# Designing an antibody against a Deinococcus dihydrodiol dehydrogenase

The target is dihydrodiol dehydrogenase from Deinococcus, possibly a single domain of it: MTGEVRRPLVHIPGDAVGGGLRVDVLRDGQVRVRALPSGPDLLTGTLEEAAVLAGMLPGLSPAVLEALDWELGLMGLRGEGG

The starting antibody Fv, numbered sequentially along each chain: VH: QVQLVQSGAEVKKPGSSVKVSCKASGYTITDGPIHWVRQAPGQGLEWMGWINPQRGTAQYNEKFKGRVTITADKSTSTAYMELSSLRSEDTAVYYCARGRQDFDYWGQGTTVTVSS VL: DIQMTQSPSSLSASVGDRVTITCKASQNIDDELAWYQQKPGKAPKSLISSATTLQSGVPSRFSGSGSGTDFTLTISSLQPEDFATYFCQQYVSLPYTFGQGTKVEIK

The predicted pose of the binder on its target:
């Protein structure tokens, strides 16, 4: 229950440029963005905070950043993280 | 219900191209990525690439780079995979699939046979 | 590319047997692993995601375990409808890669 993902995992695979990400909505309603594999957590916050901060994450490939923006947008449309 | 319906079987000559379609219904194709996976006779599965149908951006397995093009048409809810410069070893069943993690829905497969 | 190695490549078993299939990744993939079942002439069907999470409608006799590089699919009591080829797949990085498959046959 505690710390468990409330919604199905959103996964963004890594590519030749850099590692991937996992995006979760936690039981407390926060959104967590975690680097793959083996962490670390890059941000945790409300969906609004995550959407703002995601564009500022360093060291990620353009394809991974595009996918993150897409997935956070879809989560907002489904009311996730709220 | 979610369905992915692919175009029919094709027989091609070496050096030619094939374009396989994958029509999605029961959901909006811009809600997630579409993948292409192939399987040669008696062999395993091989991921070819994927597309973000919202932006039209694709990424490919380097094995196929230069020969594969994946596109999507949002207005018809259809994805396409085109493979050029066909060789006999491209004989396979080609699948489209949906999923962000595992592939939860698959098309029925399109058999492409390359022979002289 | 991350190589996925399955064993055994094939096995024969009787109805009611416990069947164990293993999958080894060439590098750490956390728990980002799926298992698929494929019957002749059909598209693969997802059984398990995240190494251990059973997909909707999949019988409870199927289970997955492992993390990191070593993973196992177990069928606790093999049924006639379980004759198929089973594949593992990593989804931590592109290109996605599959194991070569394990064919399960009835004795």

All structures and outcomes here are a model's predictions and have not been verified by measurement.

## The VL loops and VH position 100

The binder bearing VL D30E and L94P is predicted to fall far below the starting design. The model cannot place it confidently. VL Asp30 had hydrogen-bonded to target Ser38, while Leu94 packed on target Pro13 and made a backbone hydrogen bond with Gly14. Proline has no backbone NH, which may break that pairing, and glutamate may overreach Ser38.

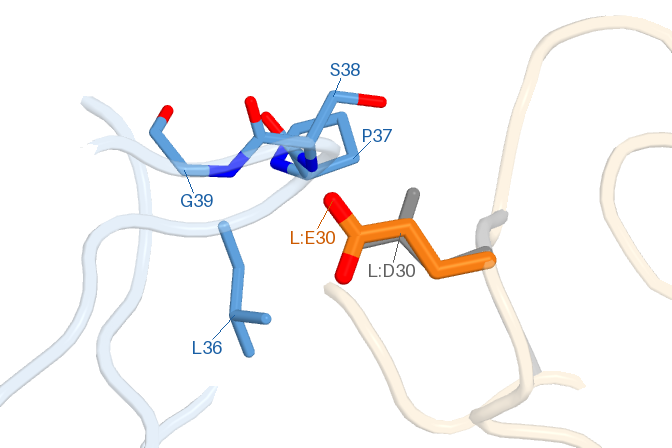
VL D30E overlaid on the earlier pose near target Pro37 and Ser38, with the old side chain gray, the new orange and the target blue. Each close-up shows one of several predicted models, with close polar atoms joined by dashes; the text counts only contacts that most of the models share.

The model suggests that VH T30L with R100H leaves affinity lower than before. VH Leu30 only grazes target Trp70, losing threonine's backbone hydrogen bond. VH His100 packs on target Val10, but replaces a salt bridge to Glu71 with a probably weaker hydrogen bond.

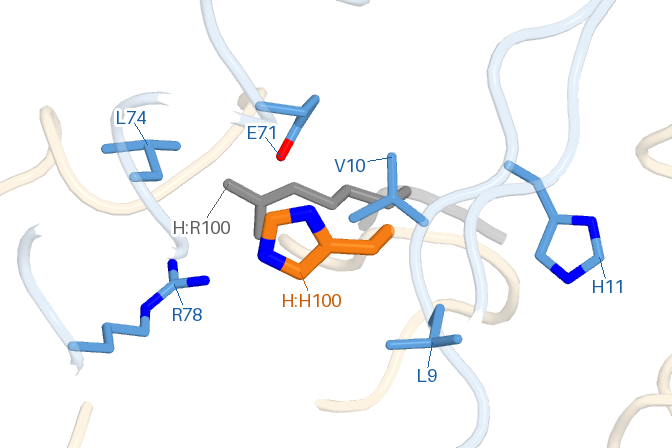
VH R100H near target Val10 and Glu71.

The VL V92H and L94N variant is expected to show much weaker binding than the running best. No reliable pose emerges. VL Val92 and Leu94 had packed on target Leu36, Pro37 and Pro13, a nonpolar surface that likely repays polar side chains poorly for shedding their water.

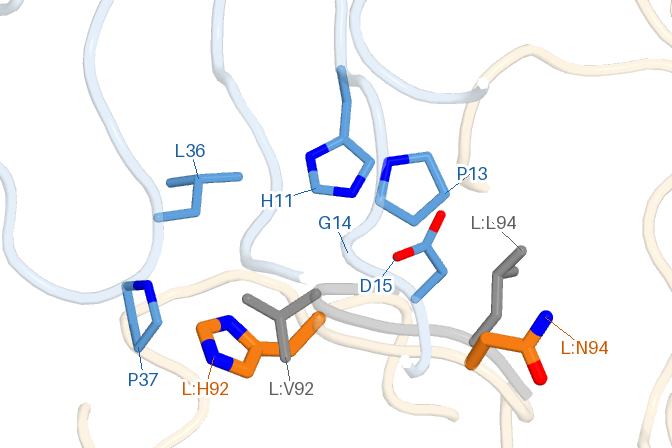
VL V92H and L94N overlaid on the earlier pose near target Pro13, Gly14 and Pro37.

The binder bearing VH R100V and VL Y96W is expected to badly underperform the running best. Its placement is uncertain. Valine cannot keep the salt bridge to target Glu71, and tryptophan may be too bulky where VL Tyr96 rested on target Pro13.

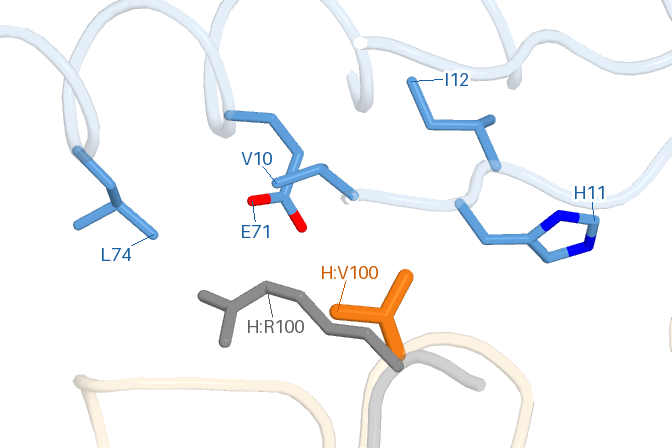
VH R100V overlaid on the earlier pose near target His11 and Glu71.

The model suggests that VH R100K with VL D31E raises affinity, making this the running best. The longer VL Glu31 forms a salt bridge with target Arg34 in place of Arg22. VH Lys100 brushes target Leu9 and His11, losing arginine's bridge to Glu71 but also its unfavorable closeness to Arg78. VL Glu32 stops packing on target His11. Less repulsion may help, though these contacts do not clearly explain the gain.

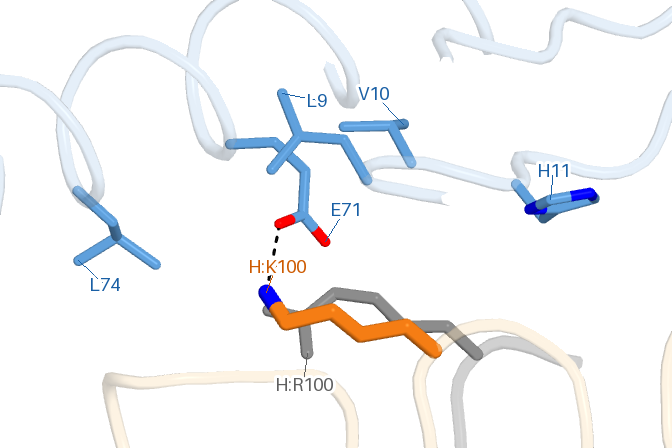
VH R100K near target Leu9, His11 and Glu71.

## Around target His11 and the Pro37 loop

The VH G32V and VL S50I variant is predicted to show weaker binding than the running best. VH position 32 still only skims target Trp70. VL Ile50 gains packing on target Leu9, and VL Glu32 returns to His11. However, VL Glu31 loses its bridge to target Arg34 and VH Lys100 nears Arg78, so poorer charge pairing may outweigh the gains.

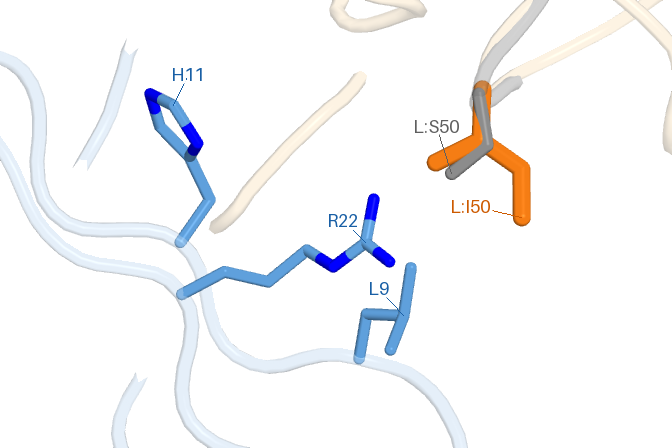
VL S50I near target Leu9, His11 and Arg22.

The binder bearing VL D30F and V92Y is predicted to trail the running best by a wide margin. It finds no dependable pose. Both original residues lay against target Pro37, where two aromatic rings may not fit, and phenylalanine cannot reproduce aspartate's side-chain hydrogen bonding to Ser38.

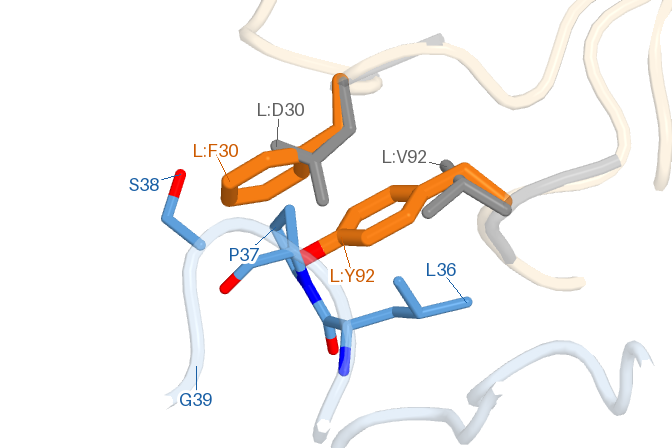
VL D30F and V92Y overlaid on the earlier pose near target Pro37 and Ser38.

The model suggests that VH Q101T with VL N28I leaves affinity higher than before, and both carry forward. VH Thr101 packs on target His11 as glutamine did, while VL Ile28 gives up a hydrogen bond to target Ser38 for a glancing contact. The smaller, less flexible threonine may cost less to hold in place, but the contacts offer no clear reason.

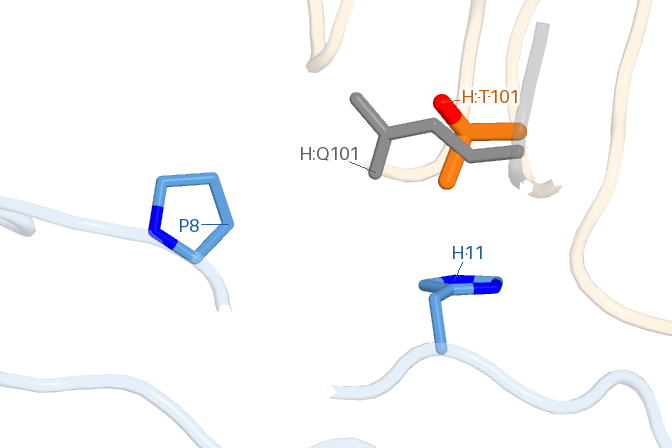
VH Q101T near target Pro8 and His11.

The VH T30L and VL L94M variant is expected to bind far more weakly than the running best. The model settles on no convincing pose. VH Thr30 had no stable target contact by this point, so suspicion falls on VL position 94, where flexible methionine may fit target Pro13 less well than branched leucine.

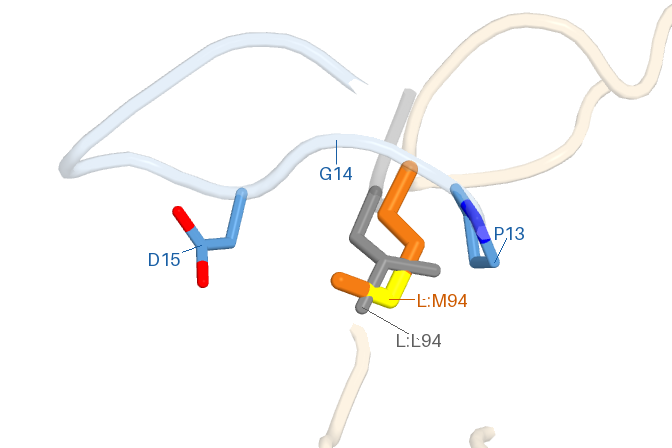
VL L94M near target Pro13, Gly14 and Asp15.

## Charged patches and neighboring loops

The binder bearing VL E31W and E32S is expected to underperform the running best. There, both glutamates form salt bridges with target Arg22, and VL Glu31 also reaches Arg34. VL Trp31 instead packs on target Thr2 and Arg22, while VL Ser32 keeps only the hydrogen bond to His11. VL Asp30 picks up target Arg34 but loosens its hold on Pro37 and Ser38. This basic patch seems to prefer acidic partners.

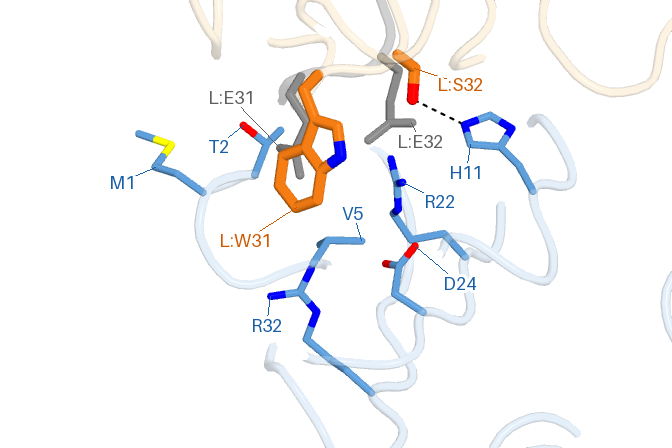
VL E31W and E32S near target Thr2, His11 and Arg22.

The model suggests that VH T57K with VL V92Y sharply lowers affinity. No trustworthy pose results. VH Thr57 had little contact with target Glu66, whereas VL Val92 packed on Leu36 and Pro37 and bonded to the Gly14 backbone. Both designs with VL Tyr92 have now lost their footing, which points to crowding there.

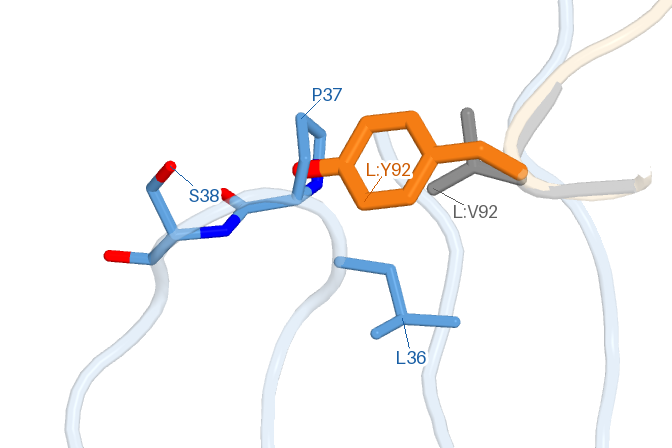
VL V92Y overlaid on the earlier pose near target Leu36 and Pro37.

The VH K100V and T101R variant is predicted to bind much more weakly than the running best. In the running best, VH Lys100 forms a salt bridge with target Glu71, while valine merely brushes His11. VH Arg101 packs on target Pro8 and His11 but approaches Arg22. Moving the positive charge along by one residue apparently trades attraction for repulsion.

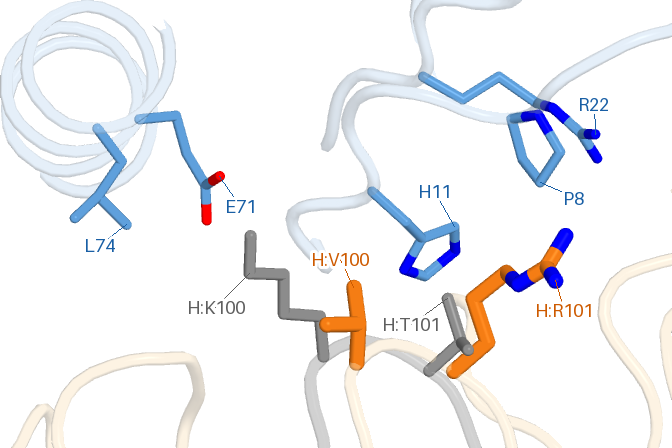
VH K100V and T101R near target His11, Arg22 and Glu71.

## The Trp70 helix and the Pro13 loop

The binder bearing VH N52V and P53I is predicted to outperform the running best, and takes its place. VH Val52 touches target Trp70 less than asparagine did, and position 53 has no lasting target contact before or after. The new packing is elsewhere, between VH Ile29 and target Leu74, so the benefit may come indirectly from a shift in the loops.

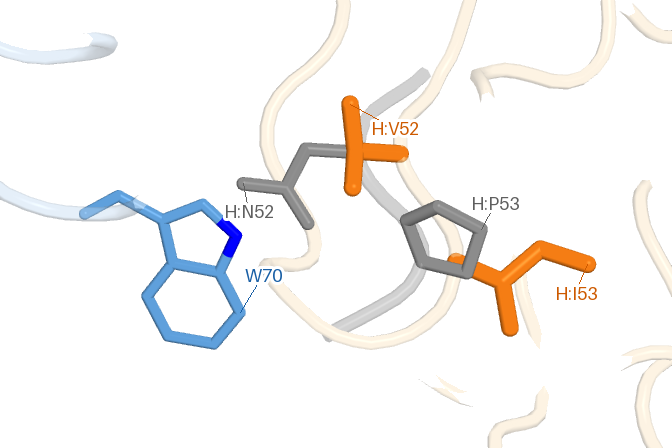
VH N52V and P53I near target Trp70, with the old binder overlaid on the new pose.

The model suggests that VL L94Q with Y96L leaves affinity far lower than before. VL Gln94 keeps the backbone bond to target Gly14 and adds a hydrogen bond to Pro13, and VL Leu96 still packs on Pro13. Yet VH Trp50 leaves that proline and VL Glu31 loses target Arg34. New contacts here and elsewhere apparently cannot replace the original nonpolar and aromatic cradle around Pro13.

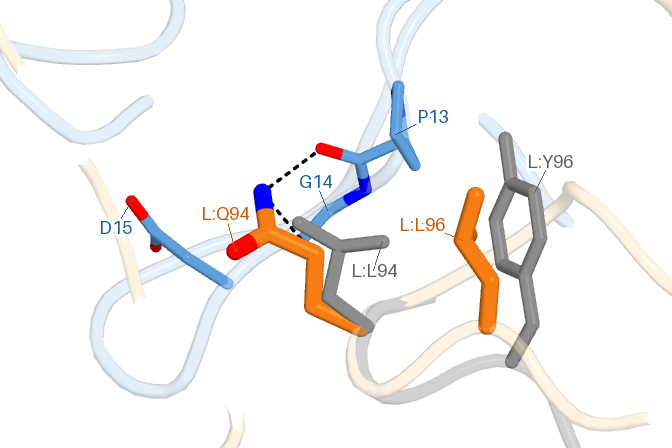
VL L94Q and Y96L near target Pro13, Gly14 and Asp15.

## VL position 30 and target residues 34 to 39

The VL I28N and D30Y variant is expected to show far weaker binding than the running best. The restored VL Asn28 stays in only faint contact with target Pro37 and Ser38. VL Tyr30 packs widely, from target Arg34 to Ser38, and hydrogen-bonds to the backbone of Ala35 and Gly39. Meanwhile VL Glu32 and Tyr91 stop packing on target His11, so the large ring may gain its contacts by displacing the binder.

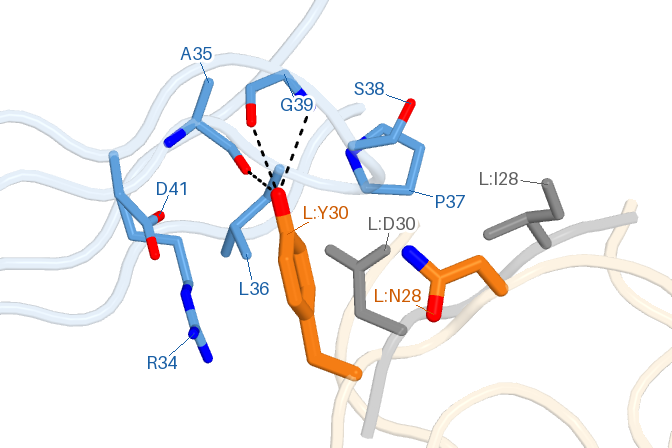
VL D30Y and I28N near target Arg34, Leu36, Pro37 and Ser38.

The binder bearing VH K100F and VL D30Y is expected to fall well short of the running best. Its pose is unresolved. Both substitutions replace a charge with a ring, removing the partner for target Glu71 and the aspartate that bonded to Ser38.

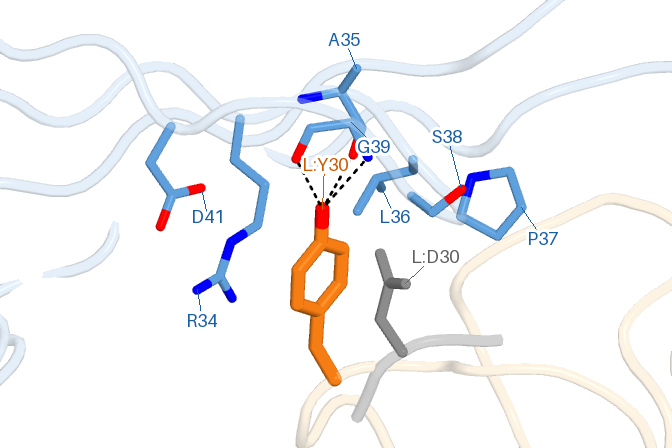
VL D30Y near target Arg34, Pro37 and Ser38.

The model suggests that VL D30Y with V92L greatly reduces affinity. Again it cannot position the binder with confidence. Both side chains grow beside target Pro37, and even leucine may be too large in this company.

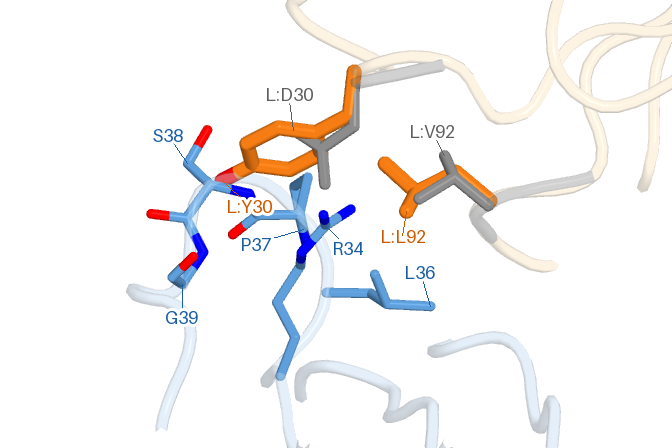
VL D30Y and V92L overlaid on the earlier pose near target Leu36, Pro37 and Ser38.

## What this target wants from a binder

The best design overall carries VH N52V, P53I, R100K and Q101T with VL N28I and D31E. It has a confidently modelled interface and is predicted to bind far better than the start.

Its sequence: VH: QVQLVQSGAEVKKPGSSVKVSCKASGYTITDGPIHWVRQAPGQGLEWMGWIVIQRGTAQYNEKFKGRVTITADKSTSTAYMELSSLRSEDTAVYYCARGKTDFDYWGQGTTVTVSS VL: DIQMTQSPSSLSASVGDRVTITCKASQIIDEELAWYQQKPGKAPKSLISSATTLQSGVPSRFSGSGSGTDFTLTISSLQPEDFATYFCQQYVSLPYTFGQGTKVEIK

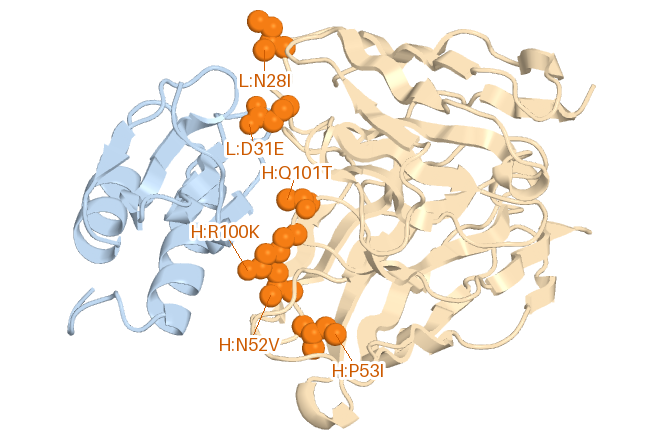
The final complex, with the target pale blue, the binder pale orange and side chains that differ from the start as orange spheres.

Substitutions always came in pairs, so individual preferences are inferences. The predictions favor a close nonpolar fit around target Pro13, supplied by VH Trp50, VL Leu94 and VL Tyr96. VL Val92 and Leu94 also anchor target Gly14 through their backbones, and compact VL Val92 and Asp30 suit the Pro37 loop. Every design that altered VL 30, 92, 94 or 96 fared far worse in the model.

The predictions also favor matched charges: VL Glu31 and Glu32 against target Arg22 and Arg34, VH Lys100 against Glu71, and VH Arg55 against Glu66. VH Thr101, VL Glu32 and VL Tyr91 pack on target His11, while VH Arg55 and Ile29 cover Trp70 and Leu74. VH 52 and 53 and VL 28 touch the target little and accept branched nonpolar side chains.

The changes to avoid, on these predictions, are bulky rings beside target Pro37, polar replacements around Pro13, positive charge near Arg22, and extra packing bought at the cost of a salt bridge.